Student: Which surface of the target does this antibody Fv cover?

Tutor: The target is a deazaflavin-dependent oxidoreductase of the nitroreductase family, from Actinomycetes. The Fv covers a helix near its N-terminus, the loop that follows, a short glycine-rich loop and a helical stretch near the C-terminus. All structures and binding effects here come from computer modelling, not measurement.

Student: The target sequence is: MESDATATDFNQPVIDEFRAHGGRVGGMFEGATLALLTTTGARTGRRRSSPVGWVSVDGRHVVVASAGGAPANPSWYTNLVADPRLTVENGTDTYAATAEILRGQDRADLWDRVIAVAPGYADYQNRTAREIPLIVIRRQ

The starting Fv is: VH: EVQLVESGGGLVQPGGSLRLSCAASGLTLKLWHMSWVRQAPGKGLEWVSVFYKSGRTYNADSVKGRFTISRDNSKNTLYLQMNSLRAEDTAVYYCARHSGPGEMDVWGQGTTVTVSS VL: DIQMTQSPSSLSASVGDRVTITCRASQSVYNYLNWYQQKPGKAPKLLIYAASLLDSGVPSRFSGSGSGTDFTLTISSLQPEDFAIYYCQENSYYTHGITFGPGTKVDIK

Predicted complex (target, then binder):
């Protein structure tokens, strides 16, 4: 194999561009609002950064564990289940935060609001059998 | 029901101009990146131009300076203005919606452009 | 500029056969590789995105694998409705260009 096919390989060019350009990433991410989440690896204990879509609805900041509609949840979600403390980079702002994973009716209500402003997540939900998690990010 | 319908194709002489339209229903164009993709008779698919949801646009080198992609949000319609047409521009032209970083998951039926002297 | 190749350019196979089509990029496109099916007189239809993920409604006999520069589309048990041309397409999102492979024609015997 010509290259390492880990999730880190996918993300590193996006992370580099994000940090170099104040949170902006070009190409097919043009016009998207992104954040970097730095979480603690549930298995390894190591800090790992992941680019995610950043959604603001009803005064709340929401991240969506869609993984492009993949059948498994992304590792950053698993990490937040194990340890909800994280660092968020959004634009040029960097801060400590805590994740709240929504469940039940609270999740269902927020989902409707999220797909109204970011309909691509509904398409991703149609591509997978798992219920895509929603996570509210609260600044410390 | 999501639909994209292209129109405006036809026969044109070299050096001429055409404007293609792509009318969308069941989706709001400004929320998506949109592309034009063409296919010459008997040939493969060739990407032509993209209109990012941010409003920025990019063209393939083969059409740079000659084609202009645009969007009218009030009509929910994407356009491709084609100037200085050449025989090699002869193709079926599709419009397509991008979902995610580059996959085109909704396509129109295409409109045919023939450039012939 | 990213150059894309596909192999074979055409093939004939019987219903029930396993069919494998390969796609190679001139430089790494990571997993930003999509597969499309196009039947005569029709628009292309997305099959696989992100190298290996099936679009909604695509039969499970289709699968994709690979990353970096080498990618494979597999049809595990060819059906009569799978007669089509198959295209790979990269979008190495750092550039604004998009490149399709030249296509692989699959004929049913």
């Amino acid at each position: 194999m010509e290259s390492d096919a880990t999730a880190t390989d996918f993300n590193q060019p996006v992370i580099d561009e994000f940090r170099a350009h104040g949170g902006r990433v070009g190409g097919m991410f043009e016009g998207a609002t992104l954040a970097l989440l730095t979480t603690t690896g549930a298995r390894t204990g190591r800090r790992r950064s992941s680019p995610v879509g950043w959604v603001s609805v009803d005064g709340r900041h929401v991240v969506v564990a869609s993984a492009g509609g993949a059948p498994a949840n992304p590792s950053w979600y698993t990490n937040l289940v194990a340890d909800p403390r994280l660092t968020v980079e959004n634009g040029t702002d960097t801060y400590a935060a805590t994740a709240e994973i929504l469940r039940g009716q609270d999740r269902a209500d927020l989902w409707d609001r999220v797909i109204a402003v970011a309909p691509g997540y509904a398409d991703y939900q149609n591509r997978t059998a798992r219920e895509i998690p929603l996570i509210v990010i609260r600044r410390q | 029901e999501v639909q994209l319908v292209e129109s405006g194709g036809g026969l044109v002489q070299p050096g001429g101009s055409l404007r293609l339209s792509c009318a969308a229903s069941g989706l709001t164009l400004k929320l998506w990146h949109m592309s034009w993709v063409r296919q010459a008779p008997g040939k493969g698919l060739e990407w032509v131009s993209v209109f990012y949801k941010s409003g920025r646009t990019y063209n393939a080198d083969s059409v740079k300076g000659r084609f202009t992609i645009s969007r009218d949000n009030s009509k929910n319609t994407l356009y491709l203005q084609m100037n200085s047409l050449r025989a090699e521009d002869t193709a079926v032209y599709y419009c397509a919606r991008h979902s995610g970083p580059g996959e085109m998951d909704v396509w129109g039926q295409g409109t045919t452009v023939t450039v012939s002297s | 500029d990213i150059q894309m190749t596909q192999s074979p350019s055409s093939l004939s196979a019987s219903v029930g056969d396993r069919v494998t089509i390969t796609c190679r990029a001139s430089q790494s496109v990571y997993n930003y590789l999509n597969w499309y099916q196009q039947k005569p007189g029709k628009a292309p239809k997305l099959l696989i995105y992100a190298a290996s993920l099936l679009d909604s409604g695509v039969p499970s006999r289709f699968s994709g694998s690979g990353s970096g520069t080498d990618f494979t589309l597999t049809i595990s048990s060819l059906q009569p409705e799978d007669f089509a041309i198959y295209y790979c397409q990269e979008n190495s999102y750092y550039t604004h260009g998009i490149t399709f492979g030249p296509g692989t024609k699959v004929d049913i015997k």

Tutor: Numbering is sequential along each chain. Binder residues carry VH or VL; the rest are the target's. Each variant is built on the best design so far, the template.

Student: Is the variant with VL N91->D, VL Y93->H and VL Y94->K a tighter or looser binder than the start?

Tutor: Looser, by prediction. Originally VL N91 meets M28, both tyrosines meet P13, and VL Y93 also reaches V14, V25 and F29. The variant has no reliable pose, so contacts cannot explain the loss.

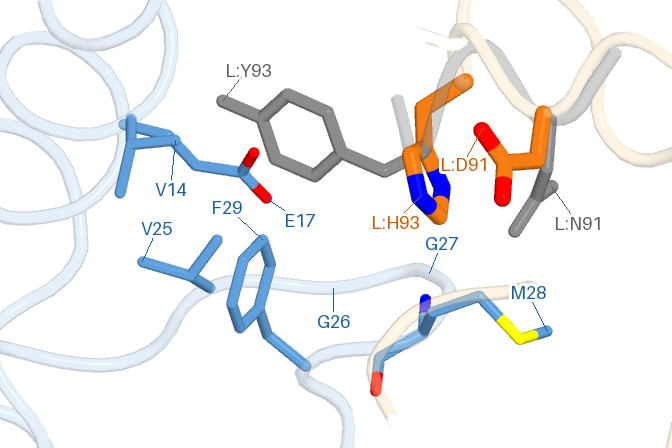
VL Y93->H and VL N91->D laid onto the earlier pose, with old side chains gray, new ones orange and target residues, including V14, M28 and F29, blue. Each close-up shows one of several predicted models, with close polar atoms joined by dashes; the text counts only contacts that most of the models share.

Student: VH G100->F with VL Y93->H: keep or toss?

Tutor: Keep; predicted binding improves, and this becomes the template. The glycine only grazes Y124, whereas phenylalanine lies against F29 and Y124 and hydrogen-bonds to the latter through its backbone. Histidine retains contact with V14 and F29, though the tyrosine's bond to the V14 backbone goes, as does VH S99's to R127. The added aromatic packing plausibly outweighs those losses.

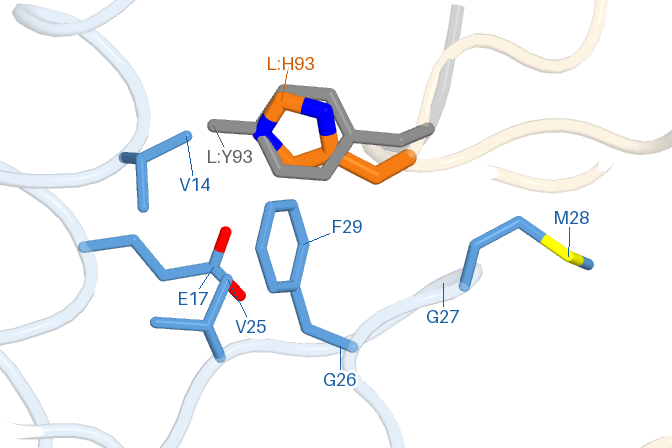
VL Y93->H near target V14, G27 and F29.

Student: Do VH L31->W, VH W32->H and VL L53->N leave affinity intact?

Tutor: No, predicted affinity drops sharply. VH W31 still meets P119, but VH H32 gives up P119 and G120, and VL N53 leaves A70. Hydrogen bonds to Y124 and G68 vanish too. These small target residues may prefer nonpolar cover.

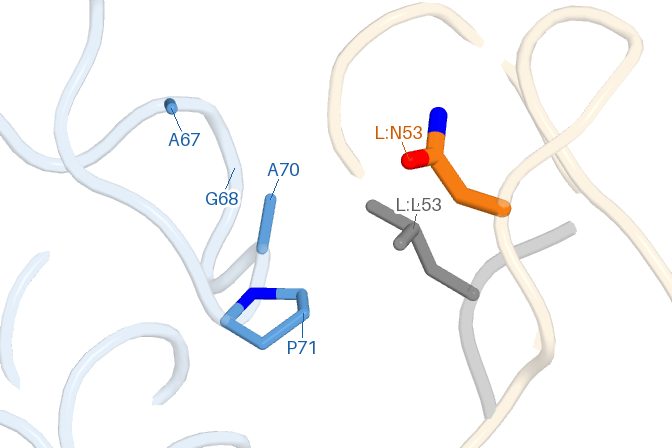
VL L53->N near target G68 and A70.

Student: With VH S99->D and VL S56->Q, would binding suffer?

Tutor: Yes, badly, in the model. VH S99 only brushes the target; aspartate forms a salt bridge with R127 but sits near D123, which may repel it. Glutamine touches N126 without the serine's hydrogen bond to that backbone.

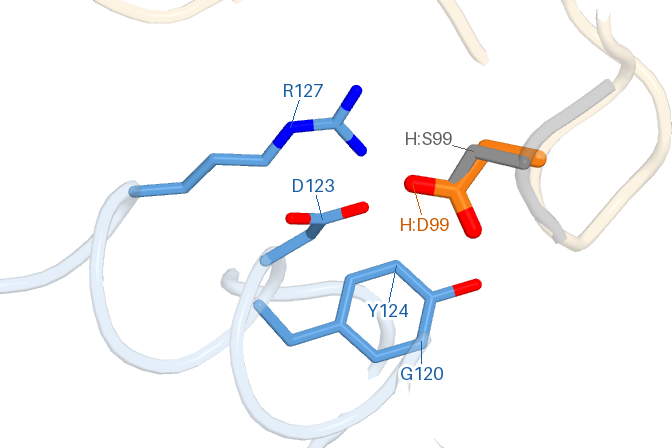
VH S99->D near target D123 and R127.

Student: Tighter or looser with VL N31->S and VL Y49->N?

Tutor: Looser, the model says. Serine trades contact with F10 for a backbone hydrogen bond to D9. The tyrosine bonds to the G68 backbone and leans on R127, which the shorter asparagine scarcely reaches. VL D55 also loses its salt bridge, so weaker engagement of R127 may contribute.

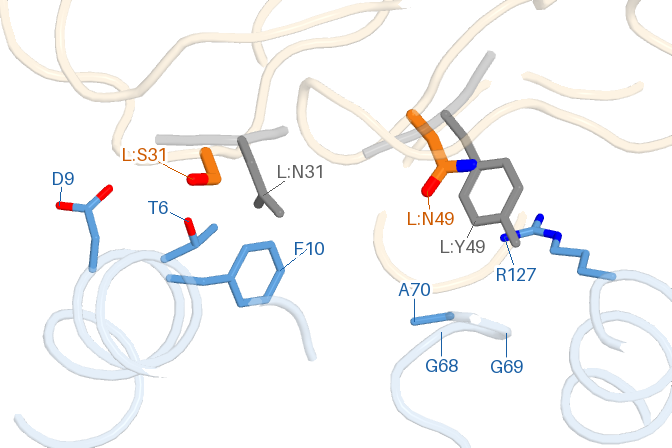
VL Y49->N and VL N31->S near target D9, F10, G68 and R127.

Student: VL Y32->W with VL Y94->I: keep or toss?

Tutor: Either; predicted binding is about the same, so the template stays. The ring at VL 32 shifts from F10 to F29. Isoleucine loses the tyrosine's contact with E17 and its bonds to the P13 and V14 backbones, which seem dispensable or compensated.

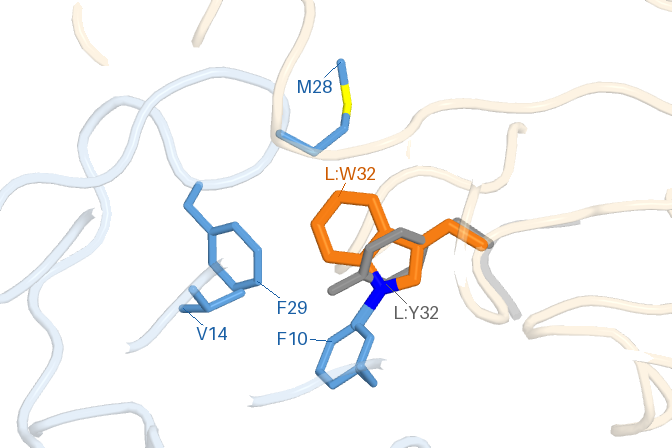
VL Y32->W near target F10 and F29.

Student: Does affinity survive VH Y52->F and VH S99->D?

Tutor: No, computed affinity falls steeply. The template's tyrosine covers G27, M28 and E30, but the variant cannot be placed with confidence. Aspartate at VH 99 is common to two large losses, making it the likelier cause.

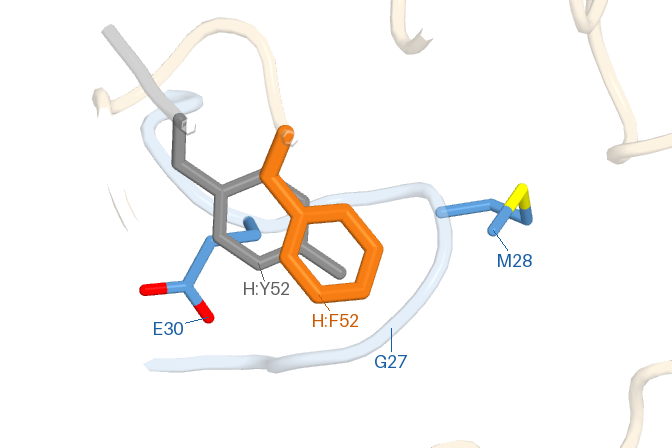
VH Y52->F near target G27, M28 and E30.

Student: Would VL Y49->W and VL H93->G hurt binding?

Tutor: Yes, binding is expected to suffer. Tryptophan spreads onto G69 and A70 but lacks the tyrosine's bond to G68, while glycine abandons V14 and F29. Several VH contacts rearrange too. Wider coverage of one loop apparently does not repay the losses.

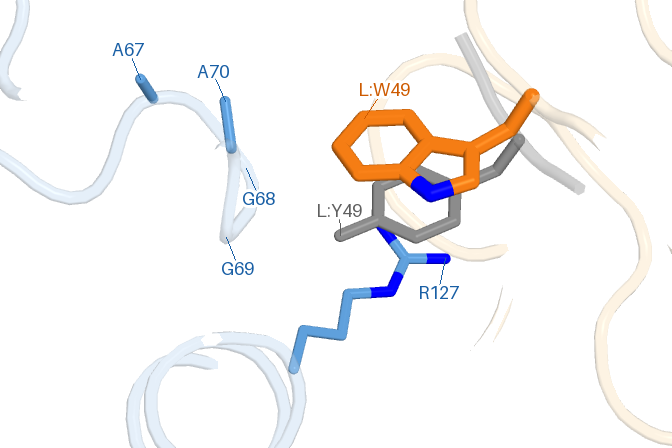
VL Y49->W near target G68, G69, A70 and R127.

Student: Is the VH S99->T, VL Y30->W variant tighter or looser?

Tutor: Looser, as modelled. Threonine, like serine, only skims the target, and tryptophan adds D9 to the tyrosine's contacts with F10 and P13. These contacts do not explain the decline.

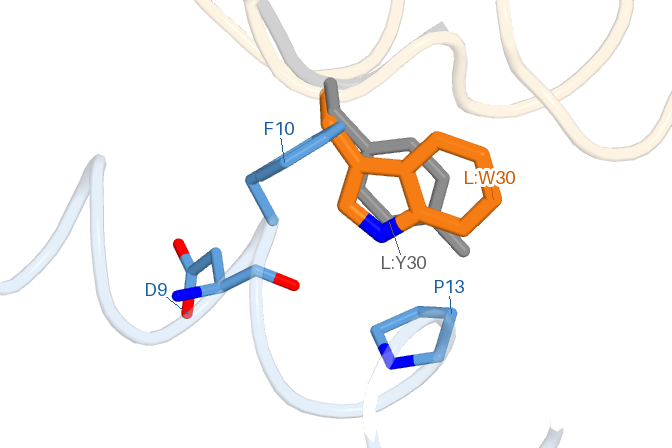
VL Y30->W near target D9, F10 and P13.

Student: Keep or toss VH S54->T with VH R56->T?

Tutor: Either; computed binding hardly moves, and the template stands. Both threonines remain near E30, but the serine's hydrogen bond and the arginine's salt bridge to it disappear. Perhaps water satisfies that glutamate about as well.

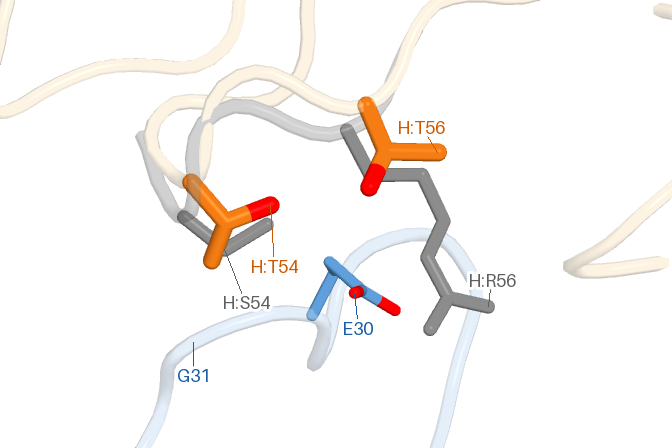
VH S54->T and VH R56->T near target E30 and G31.

Student: Do VH Y52->R and VL S56->Q preserve affinity?

Tutor: Yes, predicted affinity is intact, and the template is unchanged. Arginine exchanges the tyrosine's M28 contact for a bond to the G27 backbone and a salt bridge with E30. Glutamine here retains the bond to N126. Extra pairing with E30 brings no evident gain.

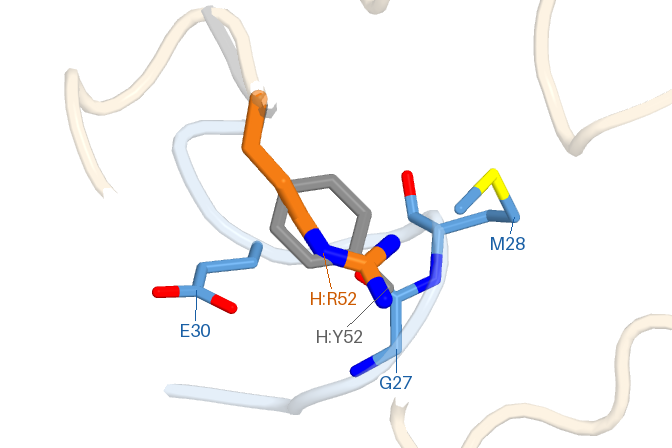
VH Y52->R near target G27, M28 and E30.

Student: Would binding suffer with VH S99->N, VL Y30->W and VL L53->F?

Tutor: Yes, the predicted loss is large. In the template, VH S99 lies by Y124 and R127, VL Y30 on F10 and P13, and VL L53 on A70. No trustworthy pose shows what replaces those contacts.

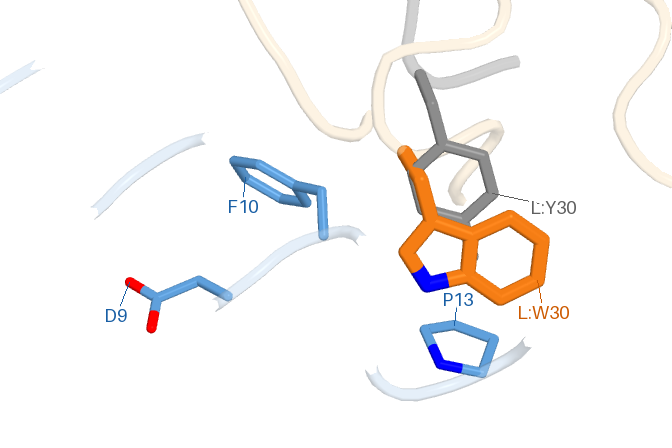
VL Y30->W with target D9, F10 and P13.

Student: Do VH R97->K and VL S56->R make it tighter or looser?

Tutor: Neither; modelled affinity roughly matches the template, which stays. Lysine preserves the salt bridge with D123, suggesting that either positive side chain serves. VL R56 keeps the serine's bond to the N126 backbone and adds some packing there.

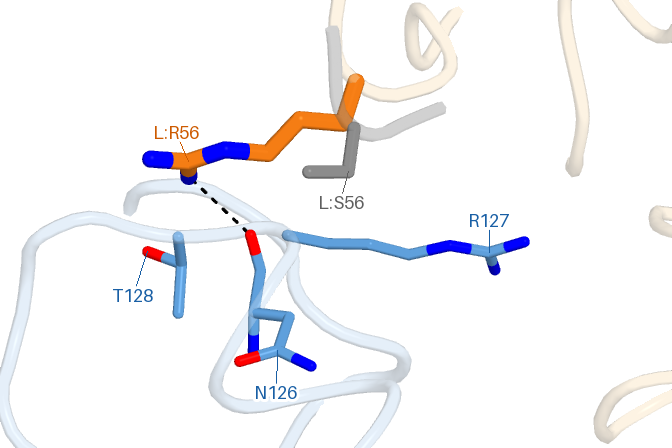
VL S56->R near target N126 and R127.

Student: VH P101->L with VL Y30->I: keep or toss?

Tutor: Keep; predicted binding improves greatly, and both enter the template. Proline hardly reaches M28 and Y124, whereas leucine rests on Y124 and bonds to it through the backbone, possibly because it has the amide hydrogen proline lacks. VH E103 and VL Y49 also gain contact with Y124. Isoleucine keeps F10 and P13, so enclosing Y124 is the likelier explanation, though neither replacement is tested alone.

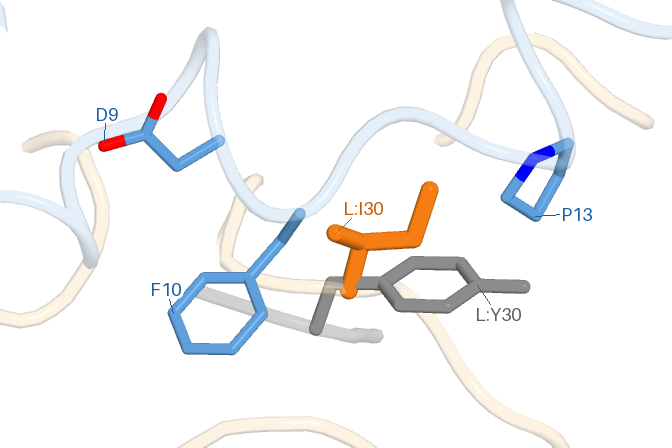
VL Y30->I near target F10 and P13.

Student: Is affinity intact after VH Y52->H, VH S99->R and VH L101->I?

Tutor: No, it is predicted to plunge. The replacements alter the ring over G27, M28 and E30 and two residues beside Y124. Without a dependable pose, the cause remains open.

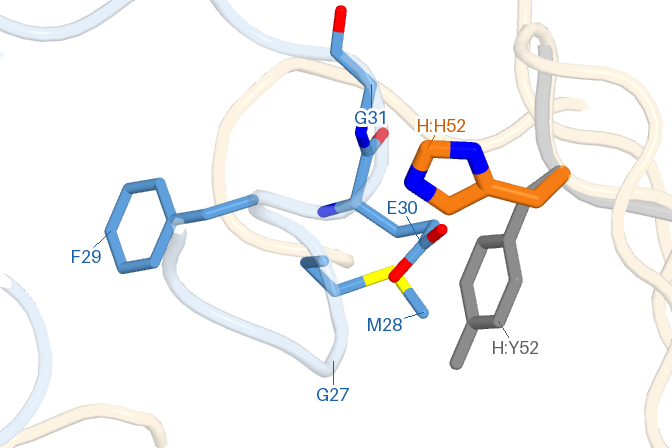
VH Y52->H laid onto the earlier pose, near target G27, M28 and E30.

Student: Would binding suffer with VH S54->N, VH D105->S and VL D55->Q?

Tutor: No, predicted binding actually improves, and all three join the template. Both aspartates surrender salt bridges with R127, but VL Q55 and VH S99 now hydrogen-bond to it. VH S105 removes a negative charge near D123, which may relieve repulsion. VH N54 keeps the bond to E30 and adds contact with G31.

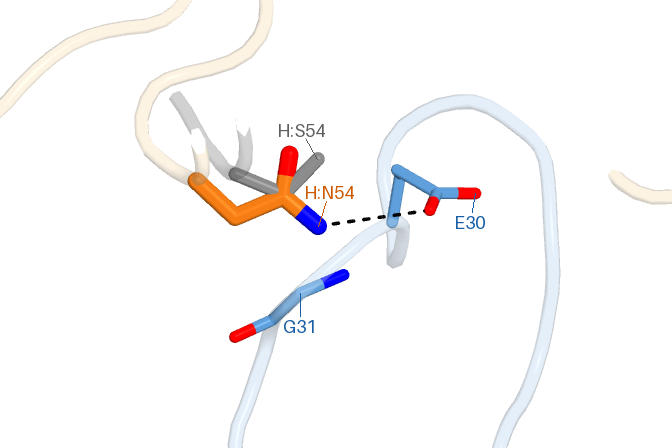
VH S54->N near target E30 and G31.

Student: Tighter or looser with VH W32->Y and VH H33->N?

Tutor: Neither; expected affinity is similar, so the template remains. Tyrosine keeps P119 and swaps contact with G120 for a bond to D123. Asparagine keeps the histidine's bond to the M28 backbone, although packing around M28 thins. Gains and losses may cancel.

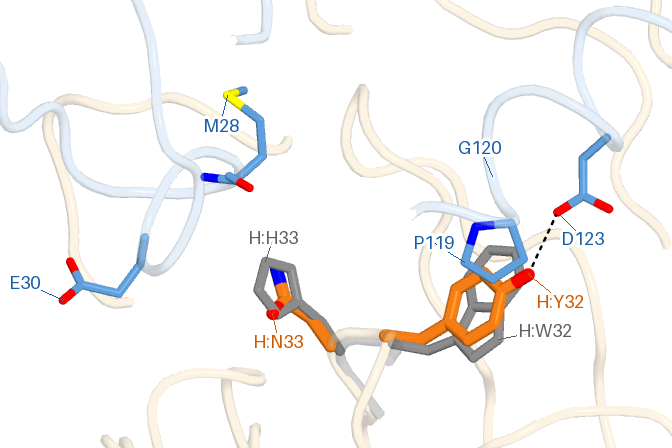
VH W32->Y and VH H33->N near target M28, P119, G120 and D123.

Student: Which design is best overall?

Tutor: The one carrying VH S54->N, VH G100->F, VH P101->L, VH D105->S, VL Y30->I, VL D55->Q and VL Y93->H. It has a confidently modelled interface and is predicted to bind far better than the start.

Its sequence is: VH: EVQLVESGGGLVQPGGSLRLSCAASGLTLKLWHMSWVRQAPGKGLEWVSVFYKNGRTYNADSVKGRFTISRDNSKNTLYLQMNSLRAEDTAVYYCARHSFLGEMSVWGQGTTVTVSS VL: DIQMTQSPSSLSASVGDRVTITCRASQSVINYLNWYQQKPGKAPKLLIYAASLLQSGVPSRFSGSGSGTDFTLTISSLQPEDFAIYYCQENSHYTHGITFGPGTKVDIK

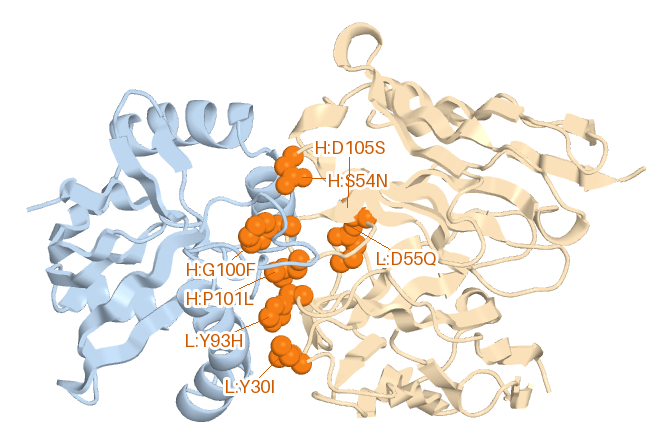
The final complex, with the target pale blue, the binder pale orange and side chains that differ from the start as orange spheres.

Student: So what does this target want from a binder?

Tutor: Replacements always come in groups here, so individual roles are inferred. The predictions favor hydrophobic packing on F29 and Y124, with phenylalanine at VH 100 and leucine at VH 101, supported by VH E103. They favor tyrosine at VL 49 against G68 and R127, a large aromatic at VH 32 over P119, and nonpolar side chains such as VL I30 on F10 and P13 and VL L53 on A70. Histidine at VL 93 serves beside V14. D123 suits a positive partner at VH 97, while R127 accepts neutral hydrogen-bonding partners alongside its salt bridge with VH E103.

They disfavor acidic residues near D123 and replacing the small serine at VH 99, since every variant with something larger there fares worse. Polar contacts with E30 appear to offer little to gain or lose.